Biochemist: The target is a PEGA domain-containing protein from Bdellovibrio: MTWFKNLKELLGLEKPDMCLCMVVSEQEGAEIWVEGQRTNYFTPKLVAIKKDHPVKITVKMIGHESHTAVVKSSHNLTYYYCNLERIPLRLVSNEVYRSAHR

The starting nanobody, numbered sequentially along its chain, is: EVQLVESGGGLVQPGGSLRLSCAASGFTFSDYYMSWVRQAPGKGLEWVAVIYPKSNVSDYVDSVKGRFTISRDNAKKSLYLQMNSLRAEDTAVYYCARLDFPEGKPGFDFIGVRGQGTLVTVSS

This is the structural model for those sequences.
Amino acid sequence: MTWFKNLKELLGLEKPDMCLCMVVSEQEGAEIWVEGQRTNYFTPKLVAIKKDHPVKITVKMIGHESHTAVVKSSHNLTYYYCNLERIPLRLVSNEVYRSAHR
Amino acid sequence: EVQLVESGGGLVQPGGSLRLSCAASGFTFSDYYMSWVRQAPGKGLEWVAVIYPKSNVSDYVDSVKGRFTISRDNAKKSLYLQMNSLRAEDTAVYYCARLDFPEGKPGFDFIGVRGQGTLVTVSS
């Protein structure tokens, strides 16, 4: 069926009904994960998703708590905006120490 | 009174270039994400590009990457779209859009699209 895949592409059938989701965070250049997979995309990013299908999008940045949303749209355009919360800095007891040895 | 006024559209041959401008007034321009969106004849709206309020960090729909450049001048309260290597499929009305992101308000349409748009026609 490889031939039909190329034929679909020729006839434009490889362009499923898609929504363009603008993924934006207040923190510039935050990492975007889609369905738990690293994309190597960074905010802001115009991400194509299937219409009428829920898609889990996670925005991550060092020093901040990750933000996740499930995006579903029947329209050609949507957005996912977040403002990542900083991980609280507190006095750390002697109970837990971590060092980077690599 | 929030106003967005687009200009710079016109008729151009394939492979040509145009520069769109958007003059903003009535709000603190430098506080807002801005975008260009377009609507081709008989089609729905499409995102073209988005830019951060206070930086040059931006992104584009794949079909215009490498050809279009979004930029802003916060001192002049102006948004721009440089369009190079134009193709027939770029024919559309182009709108300048101010983006608002109120938390907890799903189902949001374009807020801040205030101009009449500017028509770009790419025809051989």

Structural biologist: All structures and outcomes here are computed predictions, with no experimental check.

Biochemist: What does L99->R do in the binder's CDR3 loop?

Structural biologist: The predicted effect is strongly negative. Leucine rests against the target's M22, whereas the arginine variant has no reliable binding pose. A long, charged side chain probably makes a poor partner for that nonpolar methionine. The starting design remains the parent, the best design so far, on which the next substitution is made.

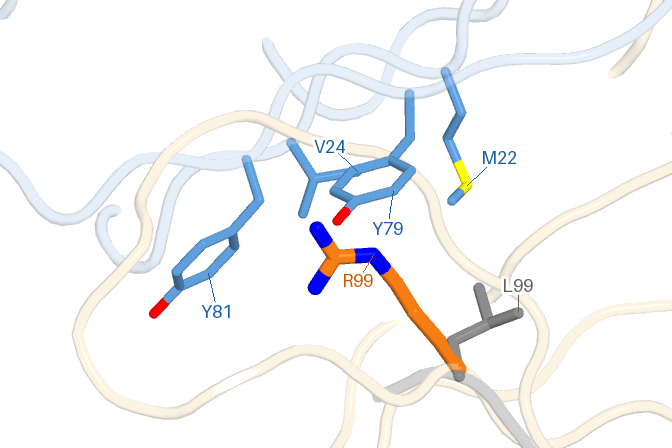
L99->R laid onto the parent's pose, with the old side chain gray, the new one orange, and target M22, V24, Y79 and Y81 blue. Here and below, any dashes link polar atoms that lie close in one sampled model; the description keeps to bonds found in a majority of the models.

Biochemist: And V57->P, in CDR2?

Structural biologist: It is predicted to be damaging. Valine lies against the target's E28 and P44, and with proline the binder's placement becomes uncertain. Proline restricts the backbone and removes its amide hydrogen, which may distort this stretch of CDR2. Valine stays.

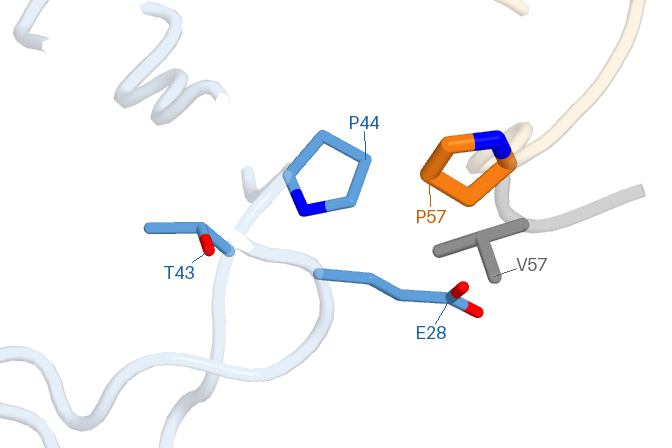
V57->P with target E28, T43 and P44.

Biochemist: How about L99->K?

Structural biologist: Lysine is predicted to be severely damaging. Leucine's contact with target M22 gives way to a complex with no dependable arrangement. Both positively charged replacements fare badly, which suggests that this spot is unsuited to burying a charge, so the parent keeps leucine.

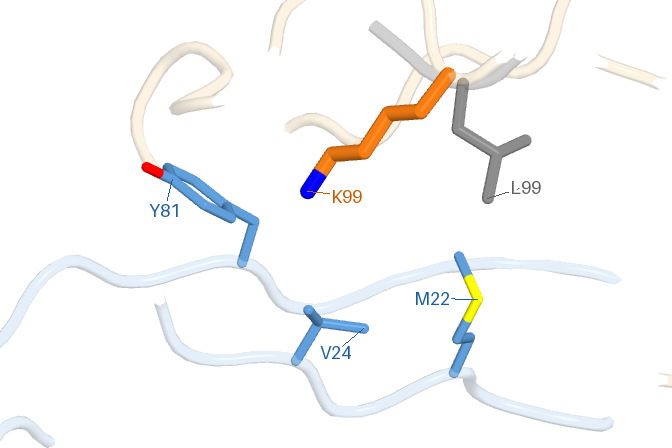
L99->K on the parent's pose, with target M22, V24 and Y81.

Biochemist: What happens with V50->A in CDR2?

Structural biologist: This round has a large negative predicted effect. Valine touches the target's M22 and P44, and the alanine variant cannot be placed with confidence. Alanine's lone methyl group may leave a gap against those nonpolar side chains. The substitution is dropped.

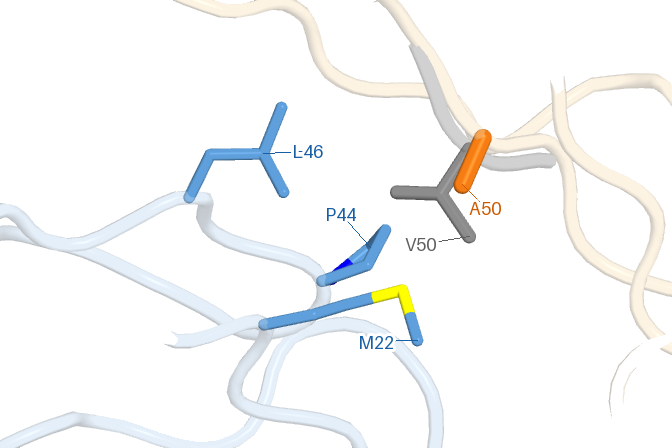
V50->A on the parent's pose, with target M22, P44 and L46.

Biochemist: And Y33->E, in CDR1?

Structural biologist: That is predicted to be highly damaging. Tyrosine leans on the target's V24, while glutamate yields no clear binding mode. The likely cost is trading a broad ring for a carboxylate, which prefers water to a valine. The parent is unchanged.

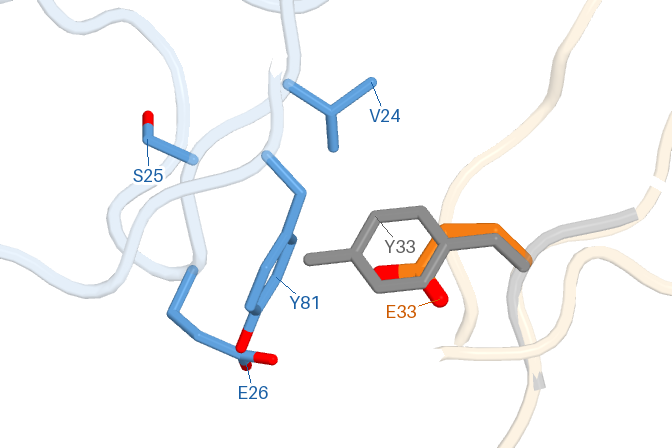
Y33->E on the parent's pose, with target V24, S25, E26 and Y81.

Biochemist: What does F108->P do in CDR3?

Structural biologist: It is predicted to be advantageous, and this variant becomes the parent. Phenylalanine has no consistent partner on the target, whereas proline sits against the target's H75. Elsewhere, binder V50 loses touch with target P44. Proline may help through its new contact, by stiffening the loop in a useful shape, or both.

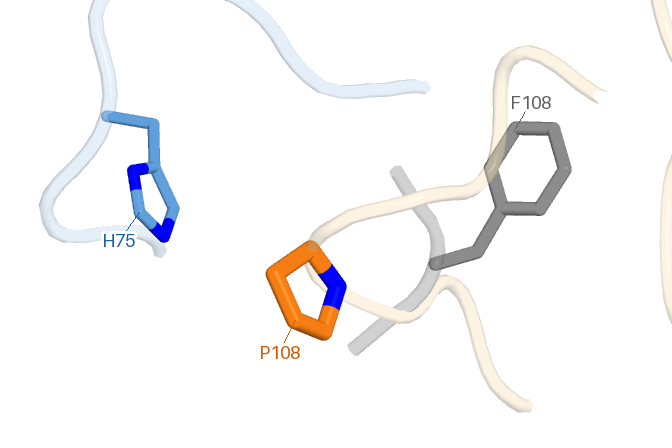
F108->P with target H75, the old binder laid onto the new pose.

Biochemist: How does F101->Y fare in the same loop?

Structural biologist: The predicted effect is sharply negative. Phenylalanine nestles among the target's M22, V24, Y79 and Y81, but the tyrosine variant has no trustworthy pose. The only addition is a hydroxyl, so this largely hydrophobic patch may lack the room or a hydrogen-bond partner for it. Phenylalanine stays.

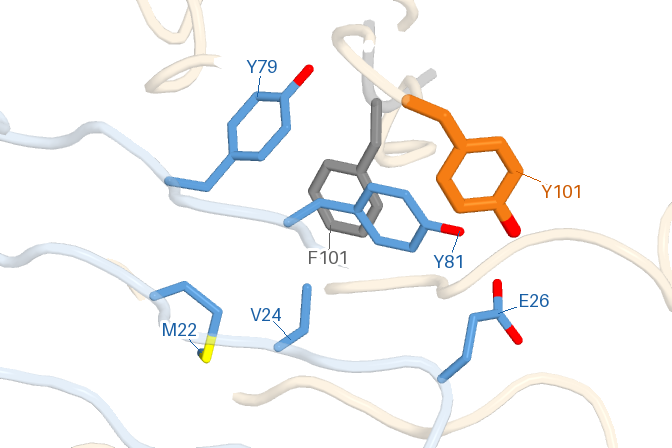
F101->Y with target M22, V24, E26, Y79 and Y81.

Biochemist: And F110->W, further along CDR3?

Structural biologist: Here the predicted effect is positive, so tryptophan joins P108 in the parent. Phenylalanine contacts the target's L77, T78 and Y79. Tryptophan keeps L77 and Y79, and the binder's framework residue L45 now reaches target L77 too. The benefit may come from that adjustment around the leucine, since the larger ring itself gains no partner.

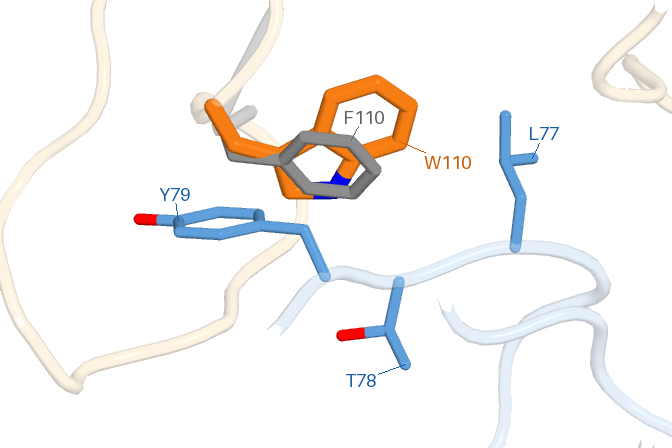
F110->W with target L77, T78 and Y79.

Biochemist: What about F101->M?

Structural biologist: Methionine is predicted to be very damaging and is set aside. In this parent, phenylalanine meets the target's V24, Y79 and Y81; with methionine, the binder's position is unresolved. A flexible chain, though hydrophobic, probably cannot reproduce the fit of a flat ring.

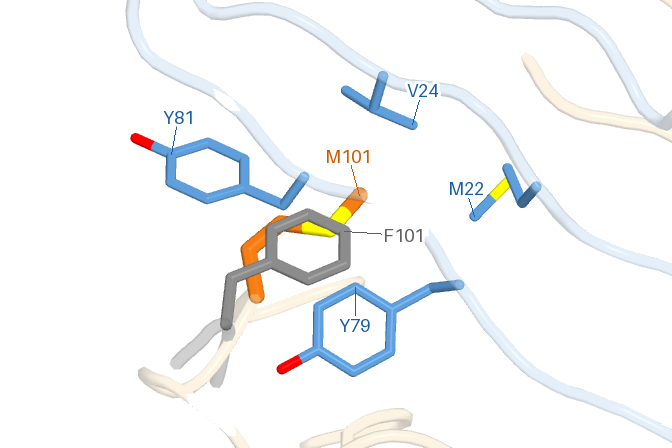
F101->M with target M22, V24, Y79 and Y81.

Biochemist: And F101->V?

Structural biologist: The predicted effect is again strongly negative. No reliable complex emerges to replace the ring's contacts with target V24, Y79 and Y81. Valine is short and branched, and presumably cannot span that patch. The parent keeps F101.

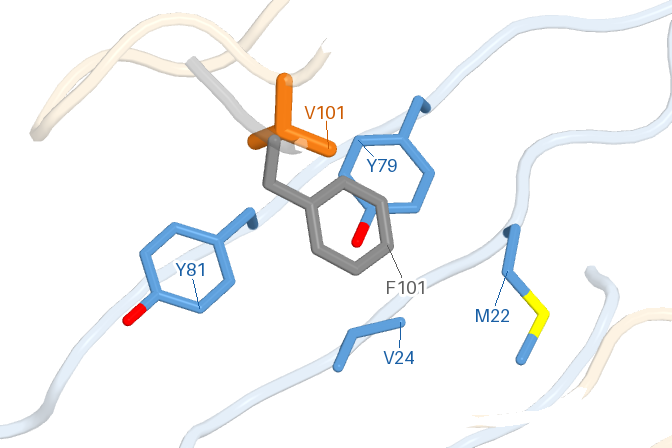
F101->V with target M22, V24, Y79 and Y81.

Biochemist: What comes of P106->M in CDR3?

Structural biologist: It is predicted to be damaging. Proline only grazes the target's Y79, while methionine lies against the target's V70 and V71. Those new contacts do not explain the decline, though losing proline's restraint on the loop might. Proline is retained.

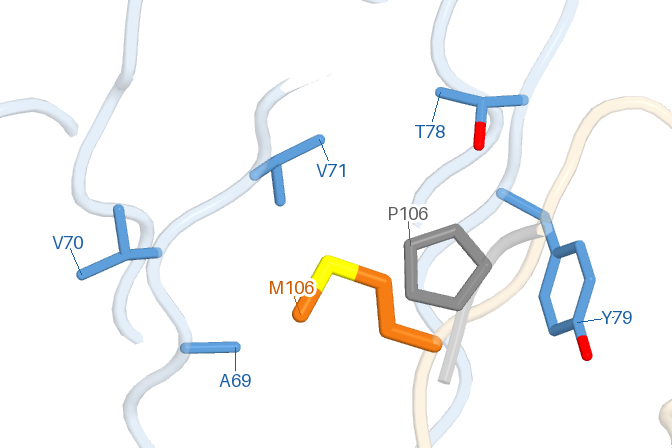
P106->M with target A69, V70, V71, T78 and Y79.

Biochemist: Back in CDR2, what does Y52->L do?

Structural biologist: This substitution is predicted to be severely damaging. Tyrosine touches the target's V24, E28 and P44 and hydrogen bonds to the backbone of its S25. The leucine variant has no convincing pose. Leucine lacks both the ring and the hydroxyl, and either loss could be responsible. Tyrosine stays.

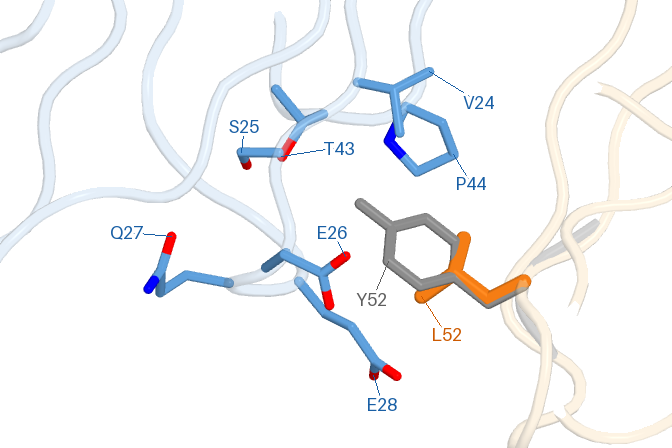
Y52->L on the parent's pose, with target V24, S25, E26, E28 and P44.

Biochemist: How about V50->M?

Structural biologist: A large negative effect is predicted, so valine remains. It fits against the target's M22 and P44, whereas methionine leaves the binding mode uncertain. Since the smaller alanine also does badly, the space seems closely matched to valine's size and shape.

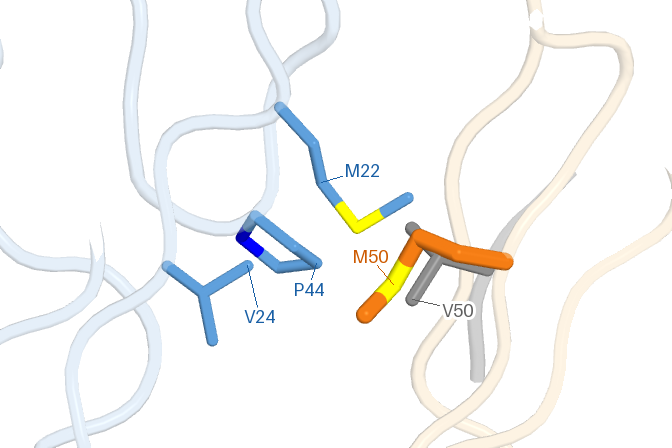
V50->M with target M22, V24 and P44.

Biochemist: And W110->P, in CDR3?

Structural biologist: Proline is predicted to be advantageous and replaces tryptophan in the parent. Tryptophan contacts the target's L77 and Y79, and proline keeps only Y79. Binder L45 also parts from target L77, and binder Y52 from target V24. The contacts therefore do not account for the gain. Both a larger and a smaller residue improve on the original phenylalanine, so size is no guide here; proline may favor a useful loop shape.

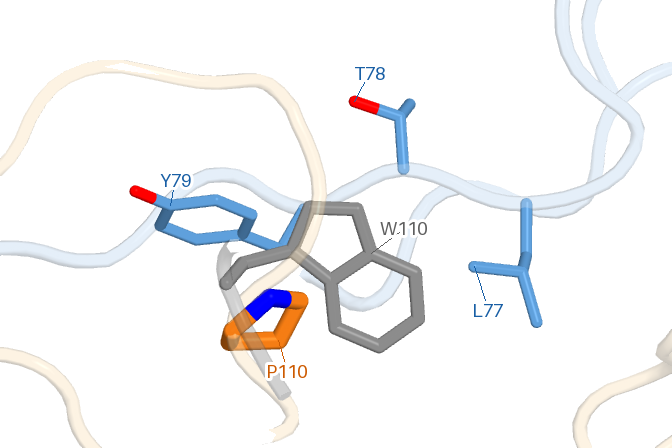
W110->P with target L77, T78 and Y79.

Biochemist: What does D59->V do in CDR2?

Structural biologist: Its predicted effect is strongly negative, and aspartate is kept. Aspartate lies against the target's P44 and K45 and hydrogen bonds to the backbone of its L46. Valine keeps the first two contacts and adds target M22, but loses the hydrogen bond.

The surrounding interface shifts too. Binder Y52, V61 and E103 gain contacts with target V24, L46 and Y81, respectively, while binder V50, Y52 and L99 stop resting against target P44, S25 and M22. The added nonpolar contact apparently cannot make up for the hydrogen bond, or perhaps for a negative charge beside target K45.

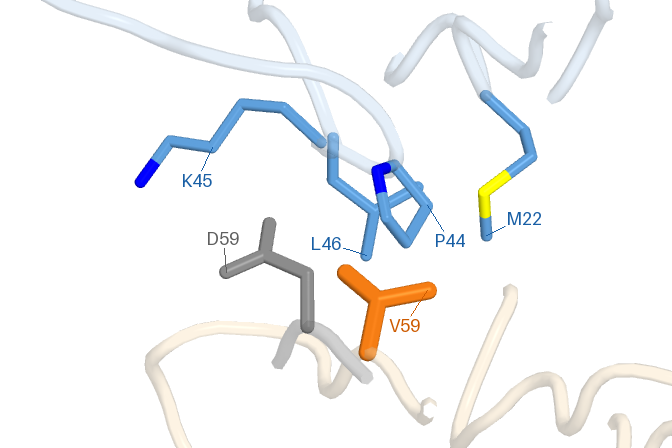
D59->V with target M22, P44, K45 and L46.

Biochemist: How does F101->M fare now that the parent carries P110?

Structural biologist: It is still predicted to be highly damaging. Phenylalanine touches the target's M22, V24, Y79 and Y81, and methionine reaches all but V24. Binder Y52 picks up target V24, while binder V50 loses target P44. A poor result in both parents suggests that the ring's shape matters, and F101 stays.

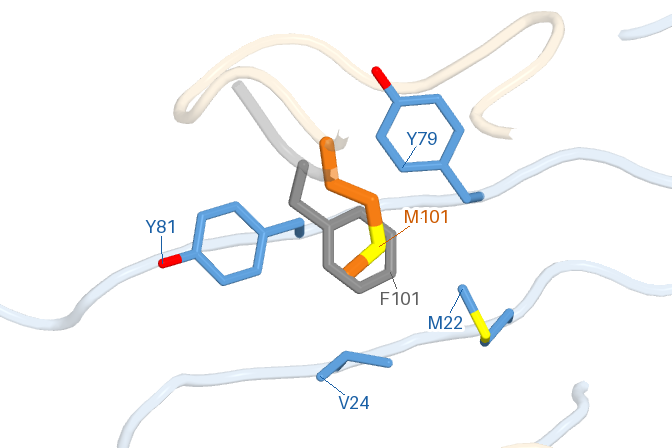
F101->M in the P110 parent, with target M22, V24, Y79 and Y81.

Biochemist: And S55->P, in CDR2?

Structural biologist: The predicted effect is heavily negative. Serine hydrogen bonds to the target's E28, while proline makes no lasting target contact, although binder Y52 gains one with target V24. Proline cannot donate a hydrogen bond and may also bend the loop unfavorably. Serine is retained.

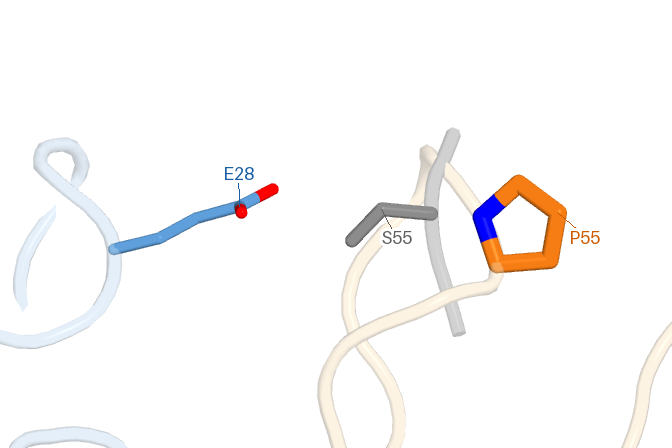
S55->P with target E28.

Biochemist: Which design ranks highest overall?

Structural biologist: The one carrying F108->P and F110->P, the latter by way of tryptophan. Relative to the start, the predicted effect is strongly positive, and the interface is modelled with confidence. Binder P108 touches target H75 and makes a backbone hydrogen bond to target T78, while binder P110 rests on target Y79.

Its sequence is: EVQLVESGGGLVQPGGSLRLSCAASGFTFSDYYMSWVRQAPGKGLEWVAVIYPKSNVSDYVDSVKGRFTISRDNAKKSLYLQMNSLRAEDTAVYYCARLDFPEGKPGPDPIGVRGQGTLVTVSS

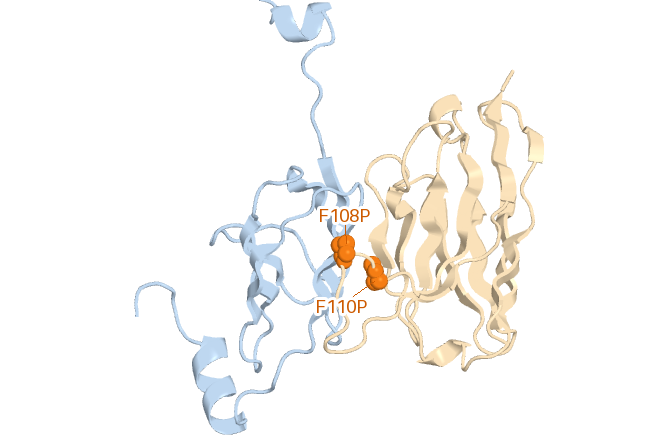
The whole final complex, with the target pale blue, the binder pale orange and the side chains that differ from the start as orange spheres.

Biochemist: So what does this target want from a binder?

Structural biologist: The predictions favor closely fitted nonpolar side chains against the target strands bearing M22, V24, Y79 and Y81. On the binder, that means phenylalanine at 101, leucine at 99 and valine at 50, with tyrosine at 33 covering target V24 and hydrogen bonding to target E26. The binder's framework W47 also contacts target L20, M22, L46 and L77, though no round tests it.

Around that core, they favor hydrogen-bonding side chains in CDR2: Y52 to the target's S25 backbone, S55 to its E28 and D59 to its L46 backbone. In CDR3, proline is the preferred residue among those tried at 106, 108 and 110.

They disfavor positive charge at binder position 99, glutamate at 33, a smaller or larger residue at 50, and tyrosine, methionine or valine at 101. They also argue against trading the hydrogen bonds at 52 and 59 for nonpolar contact, and against proline at 55 or 57, however well it suits parts of CDR3.